# Mutating a minibinder against ribosomal protein bS18

Target, bacterial small ribosomal subunit protein bS18: MRNAGGAKHCRFTQNPELVKEIDYKNTNFLRKFITERGKILPSRISGNSAKYQRLVSREIRKARTMALLPYCATEY

Starting design, an 88-residue minibinder: NDEVDRLADELYNYLLSRIDSFSSASELVDAAIEVIDSTDNYEIVREMAEALELVVIEAEAEGFAIGDIRDAYRRIDNLKDYLRRRFQ

Folding the sequences together gives this model.
């Protein structure tokens, strides 16, 4: 069973005010969810529930488009 | 949009919960494409393709072969291009 995160264990469920930090301009916060090479961390590592994994990913994608975070497409 | 999010979350959770039953990332992508091809709404299928990509990231962490993972990312990029054409 590889589903590490339920809503109970997700930091955003436990502390809803952190949801405000999920923003493409807040690169210091978003960097918690990517590797040093810029790959998005798997949810089993981040602990994010499915909902917040998708929200975090969306803001990371925006930040990449705006050149605020690195894009890591070539390191599949 | 709650409906778009709900359906993309459903695909994400479906694939993630079954990740150990796939022998390759190619099979994972095939399963997602069956759902995506049966869905007639660009906003939904766009988010489904993004959800699929996140599952491939999970598969990579599970130790799926690197060549298999590379091919899956290429197929997802091609899928995104296809979806833009399908709904033009």
């Amino acid at each position: 069973m590889r589903n590490a995160g339920g809503a109970k264990h997700c930091r955003f469920t436990q502390n809803p005010e952190l949801v405000k930090e999920i923003d493409y301009k807040n690169t210091n916060f978003l960097r918690k969810f990517i590797t040093e090479r810029g790959k998005i961390l798997p949810s089993r590592i981040s602990g994010n529930s499915a909902k917040y994994q998708r929200l975090v990913s969306r803001e990371i994608r925006k930040a990449r488009t705006m050149a605020l975070l690195p894009y890591c497409a070539t390191e599949y | 949009n709650d409906e778009v999010d709900r359906l993309a979350d459903e695909l994400y959770n479906y694939l993630l919960s079954r990740i150990d039953s796939f022998s390759s990332a190619s099979e994972l992508v095939d399963a997602a494409i069956e759902v995506i091809d049966s869905t007639d709404n660009y906003e939904i299928v766009r988010e489904m393709a993004e959800a699929l990509e996140l599952v491939v990231i999970e598969a990579e962490a599970e130790g799926f072969a690197i060549g298999d993972i590379r091919d899956a990312y290429r197929r997802i990029d091609n899928l995104k291009d296809y979806l833009r054409r399908r709904f033009q």

The target site is rich in positive charge, with K51, R54, R58 and R61 on a helix and K39 in a loop. Target I40, P42 and Y76 offer nonpolar surface. The starting binder meets this site mainly through helices 1 and 3.

Every structure and binding effect here is computed, not measured. Each mutant is made from, and compared with, the working design, meaning the best so far. Mutations always refer to the binder.

## R46Q

Q: Is the R46Q mutant predicted to bind less well than the starting design?

A: No, better. This helix 3 position has no lasting target contact as arginine or glutamine, so contacts do not explain the gain. Shedding a positive charge may ease approach to a basic surface. R46Q enters the working design.

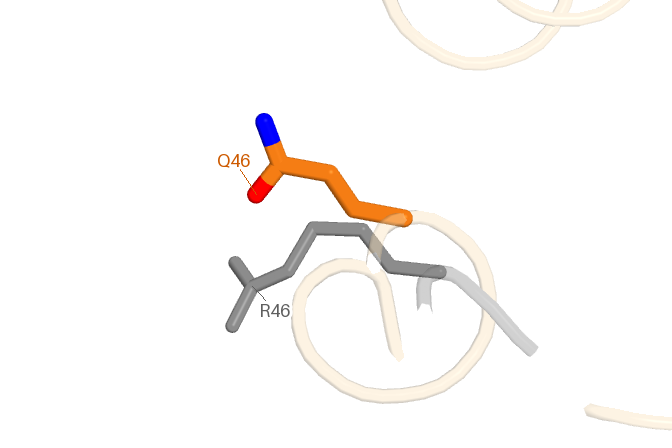
R46Q, with no target residue near enough to draw; close-ups show old side chains gray, new ones orange and target residues blue. In every panel, a dashed line is a polar contact in that particular model; some don't hold up in repeat predictions, and the text doesn't count them.

## E47W, E50W, E58S

Q: Is predicted binding lower or higher after E47W, E50W and E58S?

A: Much lower. Binder E47 forms salt bridges with target R54 and R61, binder E50 pairs with target R61, and binder E58 hydrogen-bonds to target S43. The mutant cannot be placed reliably. Lost charge and added bulk are both plausible causes.

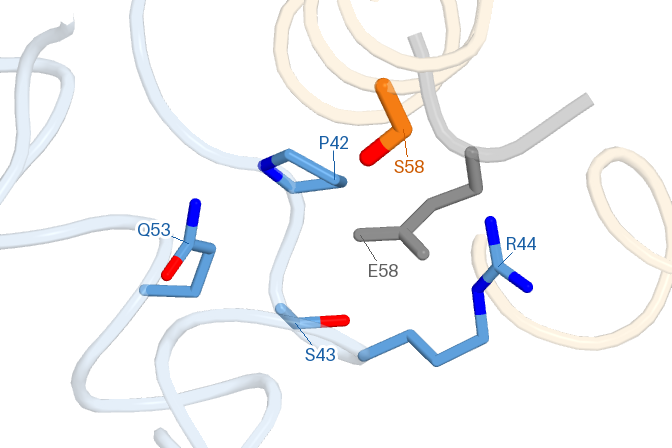
E58S with target P42, S43, R44 and Q53.

## E50N, E60D, A61Q

Q: Up, down or flat: predicted binding after E50N, E60D and A61Q?

A: Sharply down. Binder E50, E60 and A61 meet target R61, K39 and P42, respectively. Neutralizing one acid, shortening another and enlarging the alanine leaves no dependable binding arrangement, though the individual effects cannot be separated.

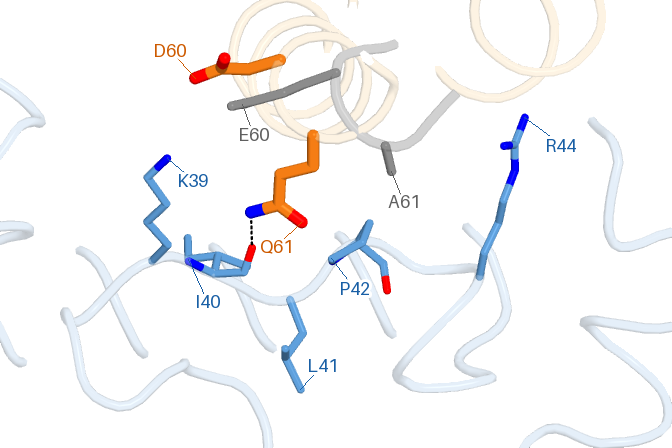
A61Q and E60D with target K39, I40, P42 and R44.

## A8G, E62R, R70V

Q: Are A8G, E62R and R70V together expected to enhance or reduce affinity?

A: To reduce it greatly. Binder E62 pairs with target R44, while binder A8 and R70 only graze the target. The mutant's placement is uncertain. Charge reversal may repel target R44, and glycine may loosen binder helix 1.

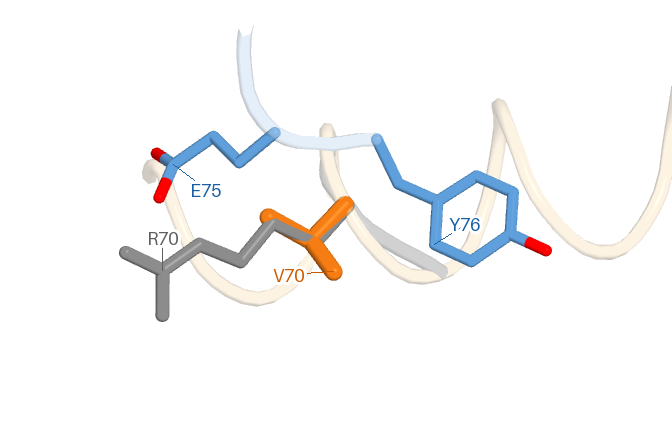
R70V with target E75 and Y76.

## E53F

Q: Is the E53F mutant predicted to bind less well than the working design?

A: Yes, less well. Binder E53 has no regular partner, whereas phenylalanine rests against target I40 and R61. The binder shifts: its D5 trades target R58 for K51, and its E47 loses target R61. The new packing apparently does not repay the rearrangement.

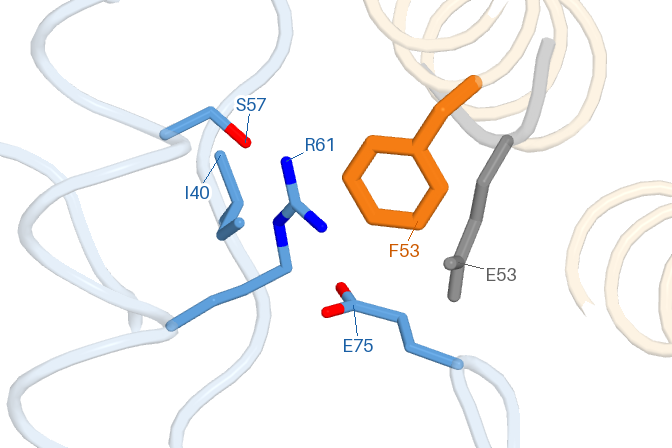
E53F with target I40, S57, R61 and E75.

## D81A

Q: Is predicted binding lower or higher after D81A?

A: Neither; essentially the same. This helix 4 position does not engage the target with either side chain. The working design still carries only R46Q.

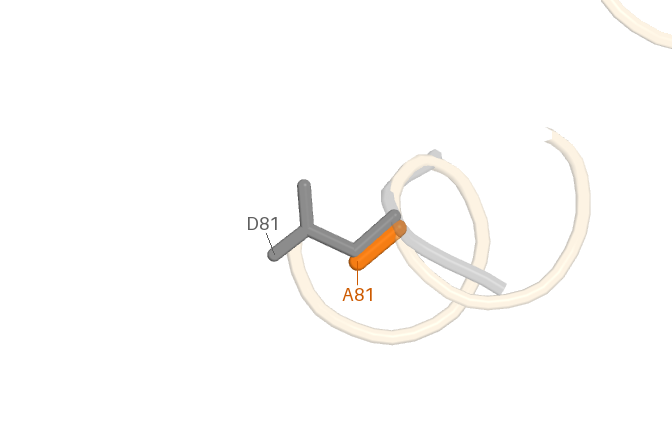
D81A, with no target residue close enough to show.

## E47L, E58R, E62Q

Q: Up, down or flat: modelled binding after E47L, E58R and E62Q?

A: Far down. The mutations remove acids that pair with target R54, R61 and R44 or hydrogen-bond to target S43, and no convincing complex emerges. A more positive helix 3 probably suits this basic site poorly.

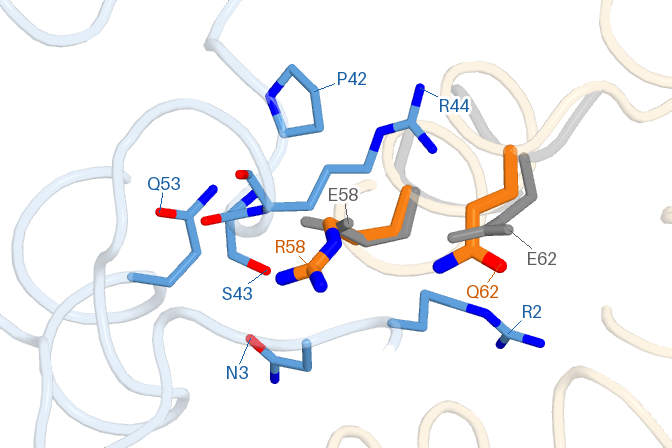
E58R and E62Q with target R2, P42, S43 and R44.

## Y12I

Q: Is Y12I expected to enhance or reduce affinity?

A: To reduce it greatly. Binder Y12, on helix 1, lies against target A50 and R54; with isoleucine, the binder's position becomes unclear. The working design's present orientation may rely on the ring's reach, which a shorter, branched side chain lacks.

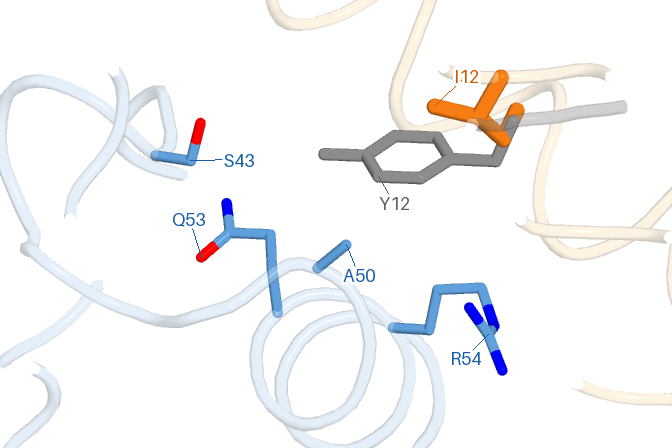
Y12I with target S43, A50, Q53 and R54.

## E50D, E53F, K80E

Q: Is the E50D, E53F, K80E mutant predicted to bind less well than the working design?

A: No, better. Binder position 50 leaves target R61 to lie against R54 and form a salt bridge with R58. Binder F53 again covers target I40 and R61, and binder position 80, previously unengaged, now pairs with that arginine. As the binder shifts, its D5 gains target K51, its A8 settles against target R54, and its Y12 loses its contacts.

Since E53F alone is unfavorable, one or both companions make the difference, perhaps by supplying acids where the shifted interface needs them. All three join R46Q in the working design.

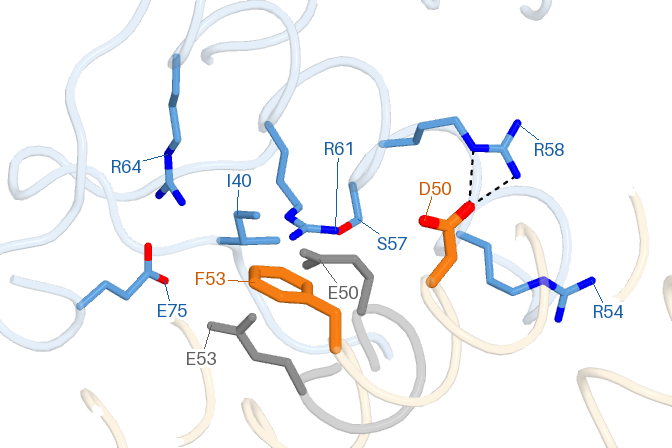
E50D and E53F with target I40, R54, R58 and R61.

## Y12E, E60D, Y73S

Q: Is computed binding lower or higher after Y12E, E60D and Y73S?

A: Lower. Binder position 60 loses its salt bridge to target K39 and sits near target E75, a like charge. Binder position 73 gives up packing against that glutamate, and the new E12 only brushes the target. These losses seem to outweigh contacts gained elsewhere.

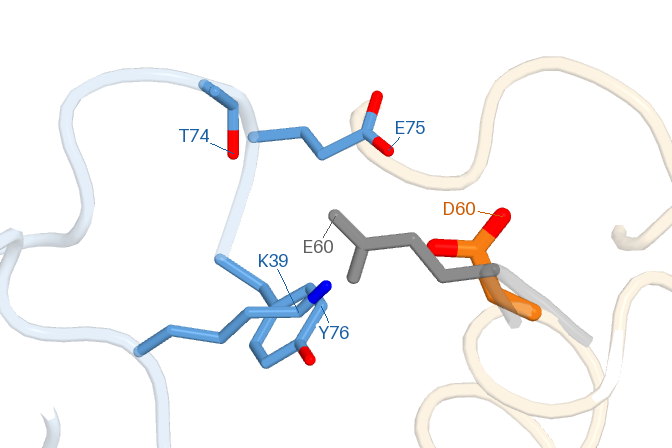
E60D with target K39, T74, E75 and Y76.

## E47D

Q: Up, down or flat: predicted binding after E47D?

A: Down. Both acids pair with target R54 and R58, and aspartate even adds packing against R54, so the contacts offer no clear explanation. Glutamate's extra length may allow better geometry.

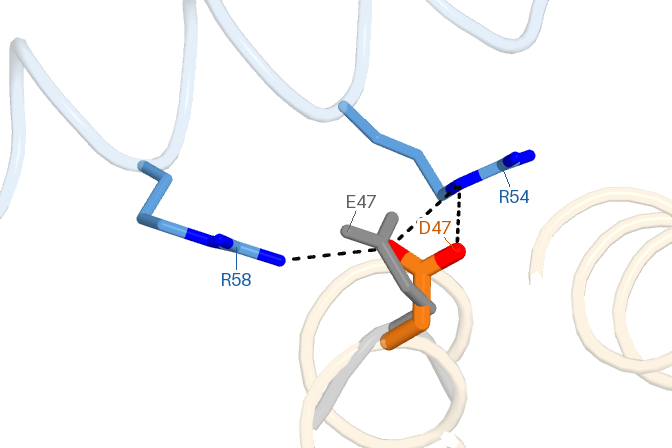
E47D with target R54 and R58.

## D20F

Q: Is D20F expected to enhance or reduce affinity?

A: Neither. This helix 1 position stays out of the interface. Elsewhere, binder R70 loses its contacts with target A73 and Y76 at no evident cost. D20F is not kept.

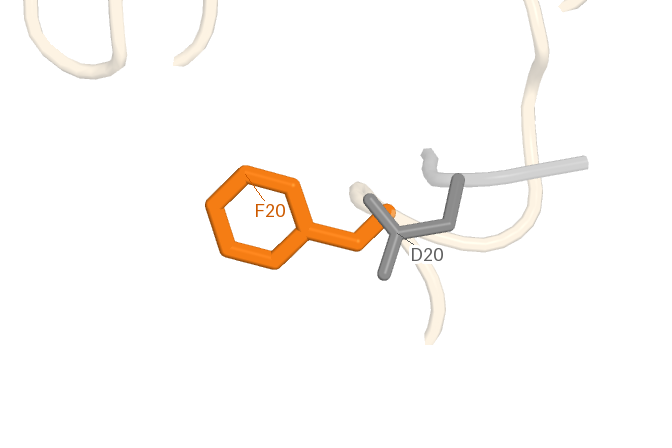
D20F, with no target residue within drawing range.

## D20F, D37E, N41S

Q: Is the D20F, D37E, N41S mutant predicted to bind less well than the working design?

A: No, about as well. These positions, in helix 1, helix 2 and a loop, have no stable target partners before or after. Binder R70 again loses its contacts, and the working design stands.

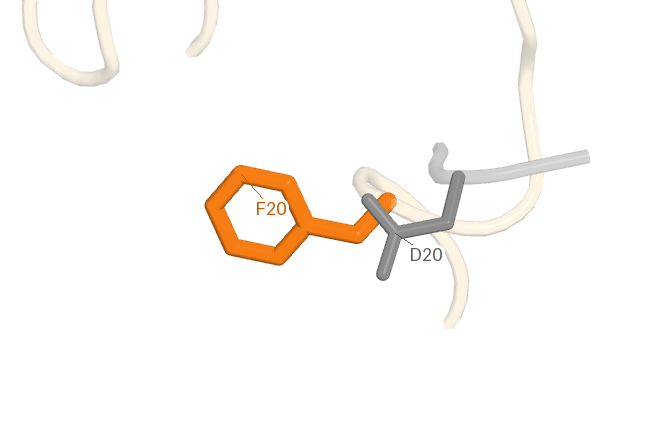
D20F in the triple mutant, with no target residue near enough to draw.

## A51Y

Q: Is predicted binding lower or higher after A51Y?

A: Much lower. Binder A51, on helix 3, just reaches target R54, an arginine surrounded by binder side chains. Tyrosine probably crowds this spot, although the mutant complex is too uncertain to show it.

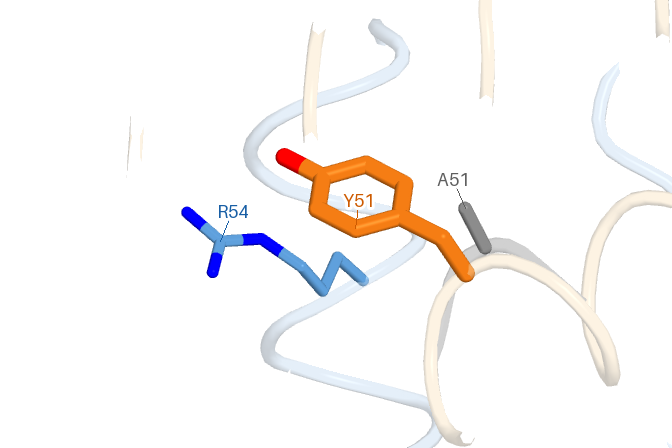
A51Y with target R54.

## A8Q, D50E, Y73N

Q: Up, down or flat: computed binding after A8Q, D50E and Y73N?

A: Steeply down. Binder A8 and D50 both sit against target R54, and binder Y73 against target E75. The mutant has no reliable placement. Crowding around the arginine or loss of the ring could be responsible.

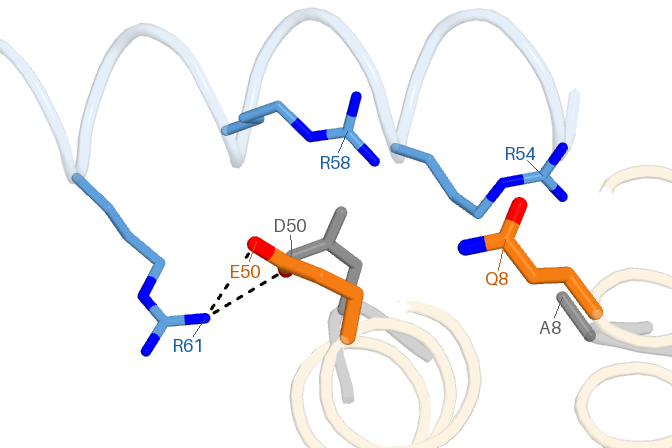
D50E and A8Q with target R54, R58 and R61.

## R70I

Q: Is R70I expected to enhance or reduce affinity?

A: To reduce it greatly. Binder R70, on helix 4, hydrogen-bonds to the backbone of target A73 and leans on target Y76. Isoleucine touches target E75 and Y76 but cannot make that bond. Yet the D20F mutants lose the bond harmlessly, so it cannot be the whole explanation; arginine's charge or length may matter.

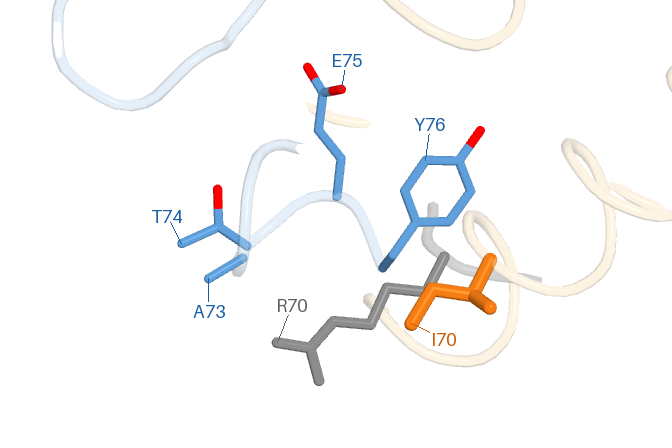
R70I with target A73, T74, E75 and Y76.

## L54M, Y73F, E80M

Q: Is the L54M, Y73F, E80M mutant predicted to bind less well than the working design?

A: Yes, far less well. Binder L54 nestles against target Q53 and R54, binder Y73 meets target E75, and binder E80 pairs with target R61. No trustworthy complex remains. Losing the salt bridge is a plausible cause, but the subtler mutations may contribute.

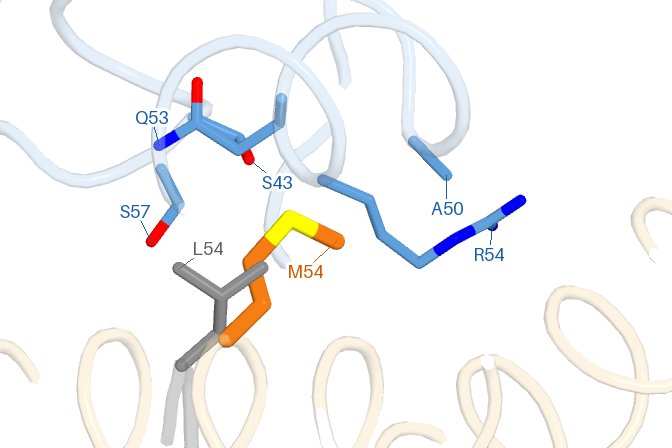
L54M with target A50, Q53, R54 and S57.

## F53Y, E60V, R70K

Q: Is modelled binding lower or higher after F53Y, E60V and R70K?

A: Much lower. Tyrosine adds a hydroxyl to the ring beside target I40, valine cannot pair with target K39, and lysine may miss the backbone of target A73. With the mutant's placement unresolved, no single mutation can be blamed.

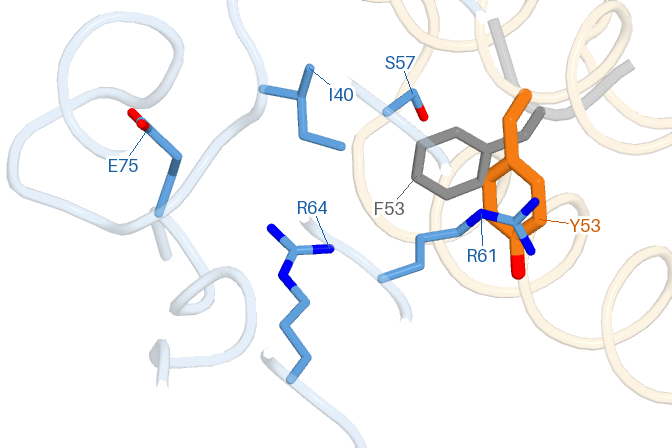
F53Y with target I40, S57, R61, R64 and E75.

## What bS18 wants from a binder

The best design carries R46Q, E50D, E53F and K80E and is predicted to bind far better than the start: NDEVDRLADELYNYLLSRIDSFSSASELVDAAIEVIDSTDNYEIVQEMADALFLVVIEAEAEGFAIGDIRDAYRRIDNLEDYLRRRFQ

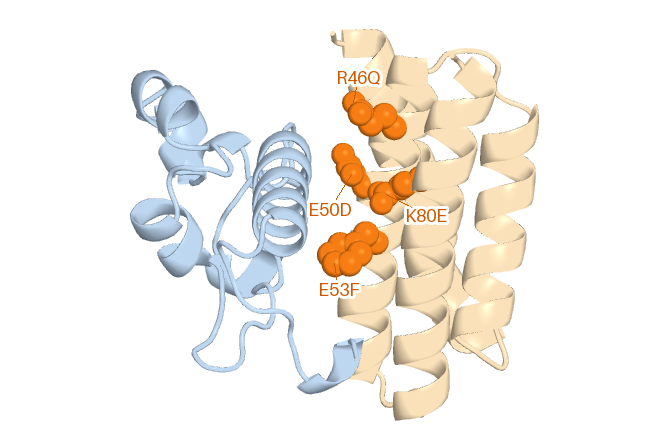
The final complex, target pale blue and binder pale orange, with mutated side chains as orange spheres.

The predictions favor acids placed to meet the target's positive charges. Binder D5, D9 and E47 converge on target R54, with D5 also reaching target K51. Binder E47 and D50 pair with target R58, binder D77 and E80 with target R61, and binder E60 with target K39. Length matters too: glutamate is preferred to aspartate at binder position 47.

Packing comes from binder F53 and I57 against target I40, binder L54 against target Q53 and R54, and binder Y73 against target E75. Phenylalanine at 53 is favored here only in the company of D50 and E80. The predictions also prefer arginine to isoleucine at binder position 70, and glutamine to arginine at 46.

They disfavor a bulky ring at binder position 51. Less certainly, because the evidence comes from combined mutations, they favor keeping alanine at binder position 8 and avoiding neutral or positive replacements for the acids that pair with the target.